Q: What surface does this minibinder cover on its target, a protein tyrosine phosphatase?

Target sequence: MLQLCKITDALLIGNARSACSDELIGREGVTLCVNVSKQQPFPSARVGTLRVPVYDDPNENLYKYFDRCADAVQDEAGRGGRTVVYCKNGRSRSATVCVAYLMKHRSLSLTDAFQEGGTVVQ

Starting binder sequence: MKKTAEEILEEILKMKDPKEIYKYLKEVAEEYDPKIFKGIMKTMDKEGLPKEKQVQIFGVILKVLYPDDD

Co-folded model of the target and the binder:
Amino acid sequence: MLQLCKITDALLIGNARSACSDELIGREGVTLCVNVSKQQPFPSARVGTLRVPVYDDPNENLYKYFDRCADAVQDEAGRGGRTVVYCKNGRSRSATVCVAYLMKHRSLSLTDAFQEGGTVVQ
Amino acid sequence: MKKTAEEILEEILKMKDPKEIYKYLKEVAEEYDPKIFKGIMKTMDKEGLPKEKQVQIFGVILKVLYPDDD
């Protein structure tokens, strides 16, 4: 089943298959795609793009991208847009970026941010 | 003998290589009820670890629980 899961009114998380559905991207009003993968594609739809080119590997330095991604999500929300953050399966890299956003811009503790993102990952 | 979440976090904090942390947490996942990971996260909140470090360790936990092989 294709779906994009809501984390906030302006932030969705999903897998690459769902994020590459132009129909779903259009229906959900997505304006920015944050792609946390090296190999997964972007949708064909005319939306903003940001690639974080990392494998799902413990040695990948995903941390150095957290501020840029979190700020991009917040800026897009501030101009009325909606962001999807995704990786291949939507459960590790994308969830980590979403938690980083919640901790920075929603002032949540790790535990509270994980409850928001963990519900979606499960 | 089983370790507490606090003891597991202490071991993790001695490690500098994320691959070492990953291997250790895979062993934890084999021996412990998955609830141990929530305990580790609560311990990081309680101990006041820098947010950067908390998110880094959280990312490794998710790679153990939900591997994503692209």
């Amino acid at each position: 089943m294709l779906q994009l899961c809501k984390i906030t009114d302006a932030l969705l998380i999903g897998n690459a298959r769902s994020a590459c559905s132009d129909e779903l991207i259009g229906r959900e009003g997505v304006t920015l795609c944050v792609n946390v993968s090296k190999q997964q594609p972007f949708p064909s739809a005319r939306v903003g793009t940001l690639r974080v080119p990392v494998y799902d590997d413990p040695n990948e330095n995903l941390y150095k991208y957290f501020d840029r991604c979190a700020d991009a999500v917040q800026d897009e929300a501030g101009r009325g847009g909606r962001t999807v953050v995704y990786c291949k399966n939507g459960r590790s890299r994308s969830a980590t970026v979403c938690v980083a956003y919640l901790m920075k811009h929603r002032s949540l503790s790790l535990t509270d941010a994980f409850q928001e993102g963990g519900t979606v990952v499960q | 003998m089983k370790k507490t979440a606090e003891e597991i976090l202490e071991e993790i904090l001695k490690m500098k290589d994320p691959k070492e942390i990953y291997k250790y947490l895979k062993e934890v996942a084999e021996e412990y009820d998955p609830k141990i990971f929530k305990g580790i996260m609560k311990t990081m909140d309680k101990e006041g670890l820098p947010k950067e470090k908390q998110v880094q360790i959280f990312g490794v936990i998710l790679k153990v629980l939900y591997p994503d092989d692209d």

A: It covers a largely nonpolar helical face and the polar loops beside it. The binder's third and fourth helices lie against target residues including Phe66, Val99, Met103, Leu110 and Phe114. Its second helix meets the target's Pro58 and Asn59, while its acidic tail reaches Lys88, Asn89 and Arg93. All structures and binding outcomes here are computational estimates, and none has been measured.

Q: What does Lys63→Met do in the binder's fourth helix?

A: It brings a predicted gain, and this mutant becomes the incumbent. Lysine lies against the target's Asp56, Asp57 and Pro58, forming a salt bridge with Asp56. Methionine gives up the bridge but keeps the packing, which suggests that covering this loop matters more than pairing with its charge.

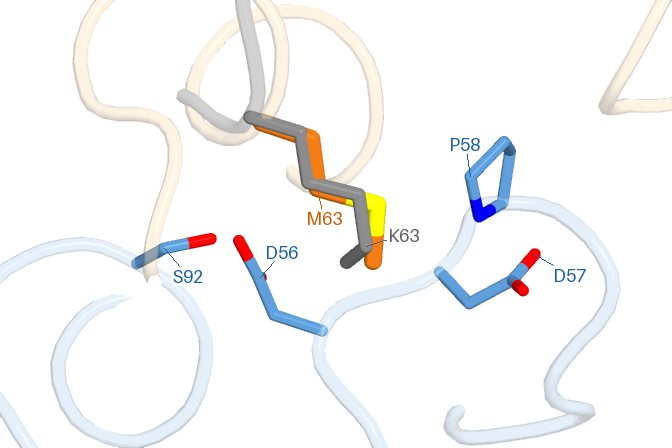
Lys63→Met beside target Asp56, Asp57 and Pro58, with the old side chain gray, the new one orange and target residues blue. Throughout, dashed lines are the polar contacts of just the one model drawn; the description keeps to bonds found in a majority of the models.

Q: How about Lys19→Gln, Lys51→Met and Asp68→Glu together?

A: Predicted binding is about level, so the incumbent stays. Gln19 shifts from the target's Asn59 to Pro58. Met51 loses a hydrogen bond to the backbone of target Met103 but adds contact with Ala100. In the tail, Glu68 preserves the salt bridge to target Arg93 and most of aspartate's other contacts, so either acid may serve there.

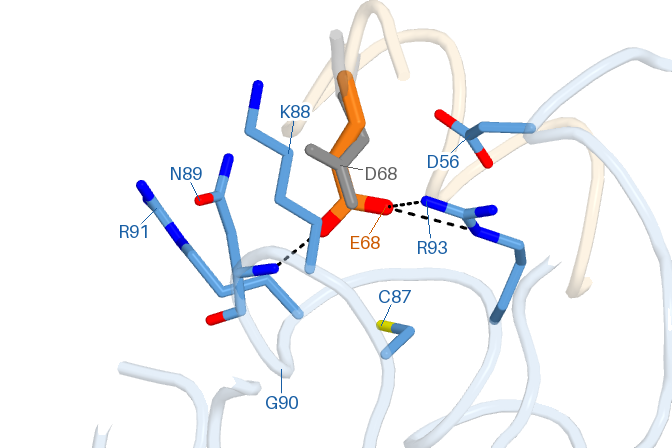
Asp68→Glu among target Asp56, Asn89 and Arg93.

Q: And Phe58→Asp, in the fourth helix?

A: The predicted loss is large. Phenylalanine nestles among the target's Thr96, Val99, Leu110 and Phe114; with aspartate, the binder has no reliably predicted placement. Removing the ring and putting a charge in this nonpolar hollow probably undoes a central anchor.

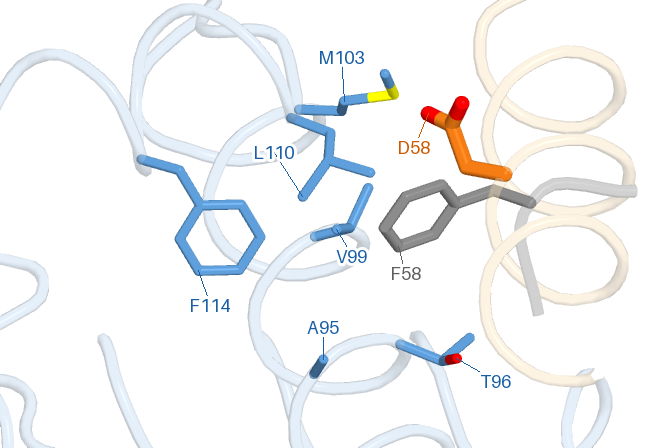
Phe58→Asp with target Thr96, Val99, Leu110 and Phe114.

Q: What happens with Asp69→Asn in the tail?

A: It is predicted to be tolerated, without displacing the incumbent. Aspartate forms a salt bridge and a backbone hydrogen bond with the target's Lys88, whereas asparagine only grazes Lys88 and Asp56. That charge pair appears dispensable.

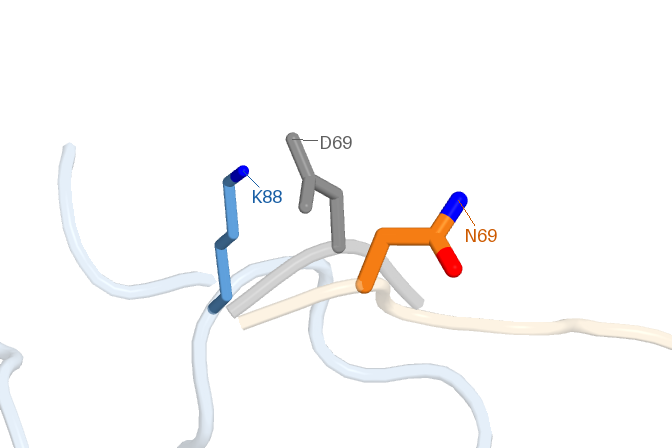
Asp69→Asn near target Lys88.

Q: What about Lys19→Arg with Asp45→Asn?

A: There is no appreciable predicted change, and neither is kept. Arg19 rests on the target's Asn59 as lysine does. Asp45, in the third helix, hydrogen-bonds to the backbone of target Leu110 and Thr111 and to the Thr111 side chain, a natural arrangement for an acid at the start of a helix. Asn45 merely brushes Ser109, so those bonds seem not to be essential.

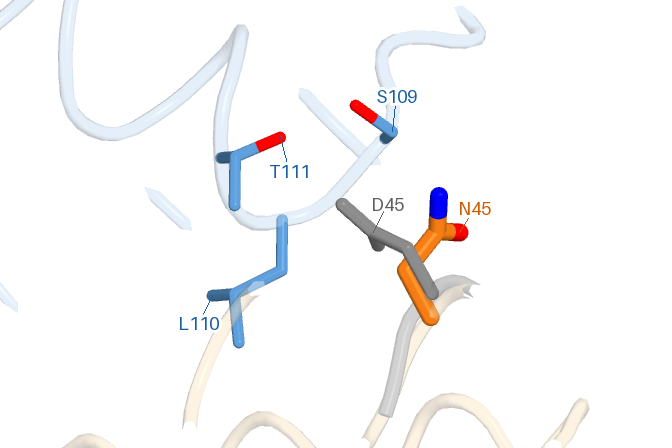
Asp45→Asn beside target Ser109, Leu110 and Thr111.

Q: And Lys19→Ala alone, in the second helix?

A: It performs much like the incumbent in silico and is set aside. Lysine's contact with target Asn59 dwindles to a faint touch on Asn59 and Pro58. With glutamine and arginine also accommodated, this position probably contributes little.

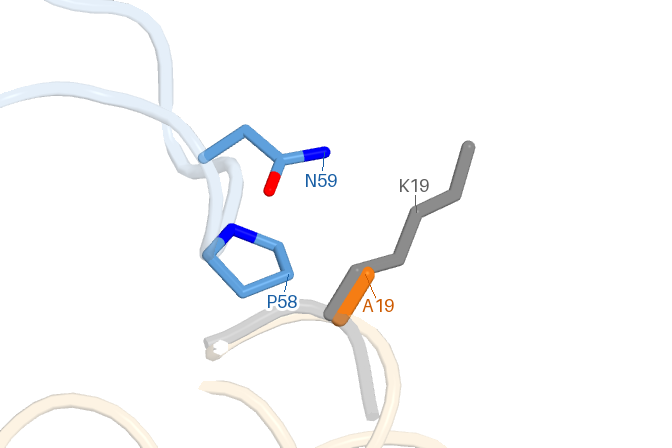
Lys19→Ala near target Pro58 and Asn59.

Q: How does Leu62→His fare in the fourth helix?

A: It is predicted to bind far worse. Leucine sits against the target's Ser92 and Ala95. Histidine trades those contacts for one with Phe114 and a hydrogen bond to the Arg91 backbone. A rigid, polar ring may fit this spot poorly compared with an aliphatic chain.

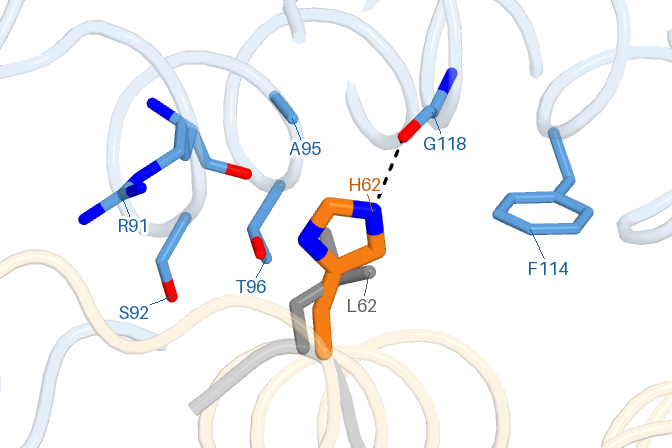
Leu62→His among target Arg91, Ser92, Ala95 and Phe114.

Q: What of Leu62→Asn combined with Met63→His?

A: This mutant underperforms badly in silico. Asn62 replaces leucine's packing with hydrogen bonds to the backbone of target Arg91 and Ser92. His63 bonds to target Asp56 and still touches Pro58 but leaves Asp57, while the binder's Pro18 loses Pro58. The new bonds apparently cannot replace nonpolar packing, though the two mutations' effects cannot be separated.

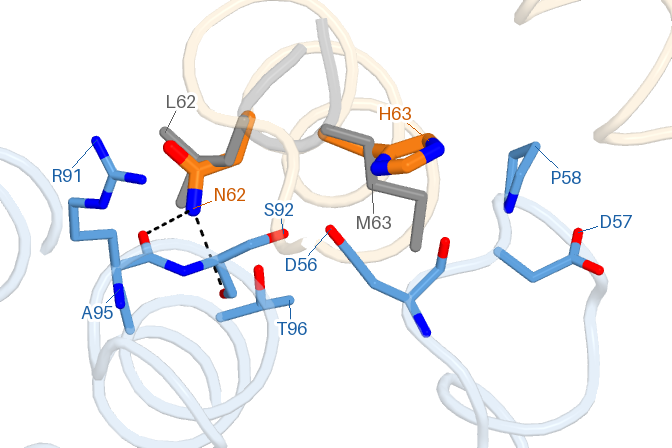
Met63→His and Leu62→Asn with target Asp56, Pro58, Arg91 and Ser92.

Q: And Tyr22→Val, Leu62→Trp and Tyr66→Leu together?

A: They are predicted to be severely damaging. Val22 keeps the target's Pro58 and adds Asn59, and Leu66 moves from Arg91 to Ser92. Trp62 loses Ala95 but reaches Phe114, Val121 and the Arg91 backbone. Farther away, the binder's Pro18 and Lys19 lose their contacts and Asp45 loses a hydrogen bond. Tryptophan's bulk may shift the binder, but removing the tyrosines could also be responsible.

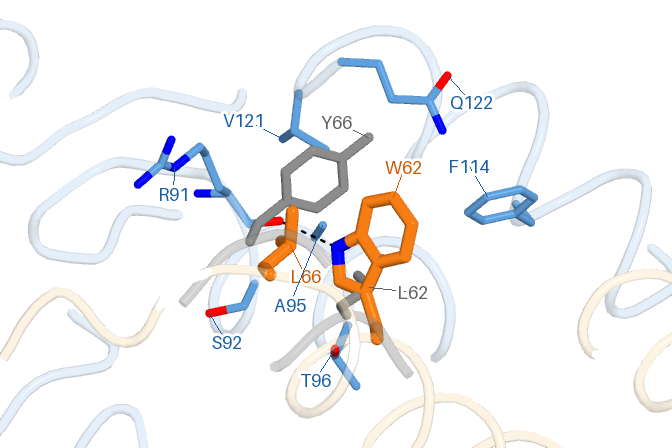
Leu62→Trp and Tyr66→Leu with target Arg91, Ser92, Phe114 and Val121.

Q: What comes of Asp17→Val with Asp45→Lys?

A: The pair makes a poorer predicted binder. Binder position 17, in a loop, hardly reaches target Asn59 either way. Lys45 abandons the hydrogen bonds to target Leu110 and Thr111 and leans on Ser109. Since asparagine also loses those bonds and is tolerated, lysine's length or positive charge is a likelier cause, though Val17 may contribute.

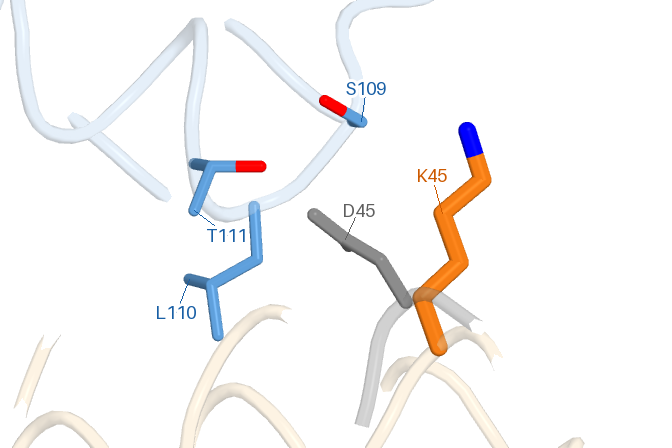
Asp45→Lys beside target Ser109, Leu110 and Thr111.

Q: How do Pro18→Phe, Lys51→Glu and Asp68→Tyr perform?

A: Together they give a large predicted loss. Phe18 adds the target's Asn59 to its Pro58 contact, and Glu51 swaps a hydrogen bond to the Met103 backbone for one to target Tyr63. Tyr68 forfeits the Arg93 salt bridge and the hydrogen bonds to Asp56 and Asn89. That lost network is a plausible cause, although the binder's Asp45 also loosens its hold on Leu110.

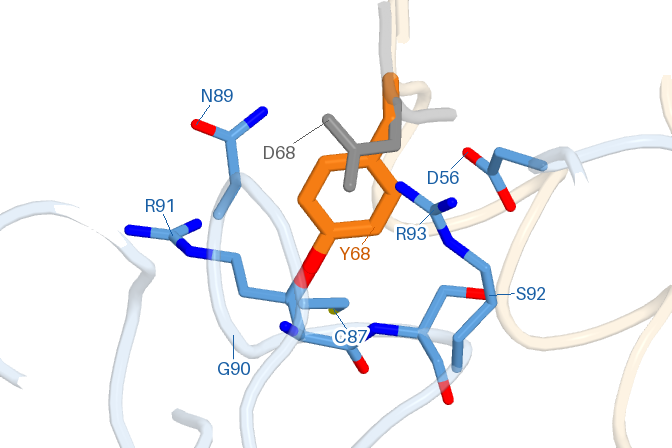
Asp68→Tyr among target Asp56, Asn89 and Arg93.

Q: What about Pro18→Asn with Glu52→Met?

A: This mutant outperforms the incumbent in silico and takes its place. Asn18 touches target Pro58 as proline does, while the binder's Lys19 slips off Asn59. In the fourth helix, Glu52 lies against target Tyr63, whereas Met52 reaches Phe66. Methionine plausibly suits this aromatic patch better than an acid, but neither mutation is seen alone.

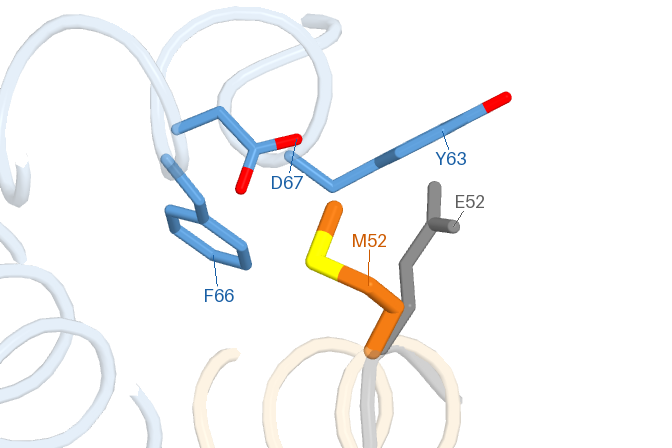
Glu52→Met near target Tyr63 and Phe66.

Q: And Thr43→Ala, Val55→Leu and Leu62→Met?

A: The combination is predicted to be advantageous, and all three enter the incumbent. Binder position 43, in the third helix, has no lasting target contact before or after. Leu55 keeps valine's contacts with target Phe66 and Ala100 and extends to Val99 and Met103. Met62 keeps Ser92 and adds Phe114. Slightly longer nonpolar chains may fill the interface more fully, though the credit cannot be divided.

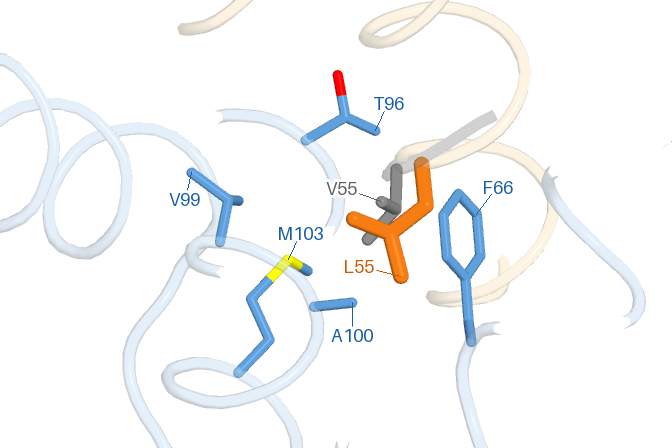
Val55→Leu among target Phe66, Val99, Ala100 and Met103.

Q: What follows from Asp45→Arg with Met63→Arg?

A: A much poorer predicted binder results. Arg45 exchanges the bonds to target Leu110 and Thr111 for one to Ser109, and the binder's Met44 and Gln54 come away from Leu110. Arg63 keeps methionine's packing, restores the salt bridge to target Asp56 and bonds to the backbone of Tyr55 and Asp57. Those additions do not rescue it. Both mutations introduce positive charge where lysine also appears unfavorable, so either could be costly.

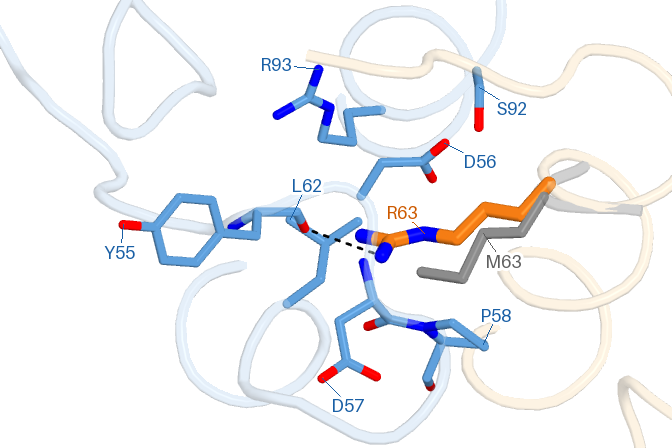
Met63→Arg beside target Tyr55, Asp56, Asp57 and Pro58.

Q: How about Val60→Leu, in the fourth helix?

A: It is essentially neutral in silico, so valine stays. Valine makes no consistent target contact, while leucine reaches target Pro58, and the binder's Asn18 gains a hydrogen bond to that proline's backbone. Other binder residues already cover Pro58, perhaps leaving little to gain.

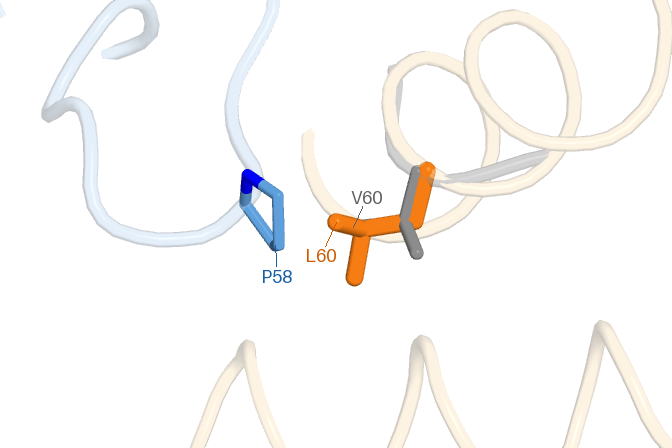
Val60→Leu near target Pro58.

Q: And Lys42→Leu, Leu55→Tyr and Asp68→Tyr?

A: This mutant is predicted to bind much worse. Leu42, in the third helix, settles on target Thr111, which lysine only skims. Tyr55 loses target Val99, and the binder's Asn18, Lys51 and Met52 lose packing too, hinting that the ring is too bulky. Tyr68 again gives up the bonds to target Asp56, Asn89 and Arg93. Either tyrosine could account for the decline.

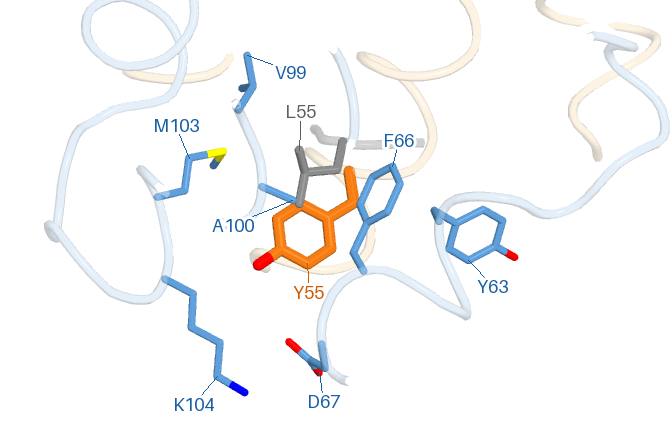
Leu55→Tyr among target Phe66, Val99, Ala100 and Met103.

Q: Which design is best overall?

A: It is the incumbent carrying Pro18→Asn, Thr43→Ala, Glu52→Met, Val55→Leu, Leu62→Met and Lys63→Met. It is predicted to bind far better than the start, with a confidently modelled interface.

Final binder sequence: MKKTAEEILEEILKMKDNKEIYKYLKEVAEEYDPKIFKGIMKAMDKEGLPKMKQLQIFGVIMMVLYPDDD

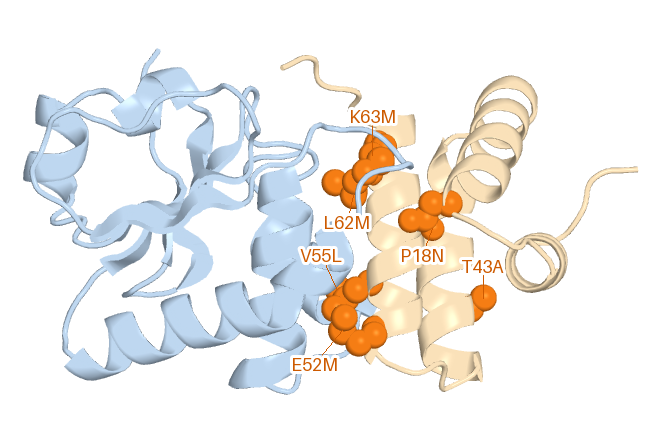
The final complex, with the target pale blue, the binder pale orange and side chains that differ from the start as orange spheres.

Q: What does this target want from a binder?

A: The predictions favor a nonpolar fourth helix centered on Phe58, which fills the hollow between target Thr96, Val99, Leu110 and Phe114. Around it they favor aliphatic chains: methionine at binder position 52 against target Phe66, leucine at 55 against Val99 and Met103, methionine at 62 against Ser92 and Phe114, and methionine at 63 over the Asp56 loop. Of these four, only Met63 shows its predicted benefit in isolation.

At the edges, they favor an acid at binder position 68, facing target Arg93 and Asn89, and aspartate or asparagine at 45. Binder positions 19, 60 and 69 look permissive.

They disfavor aspartate at binder position 58 and histidine at 62. Less certainly, because the evidence comes from combined mutations, they disfavor asparagine or tryptophan at 62, histidine or arginine at 63, positive charge at 45, and tyrosine at 55 or 68. On this surface, well-fitted nonpolar packing appears to be worth more than added hydrogen bonds or salt bridges.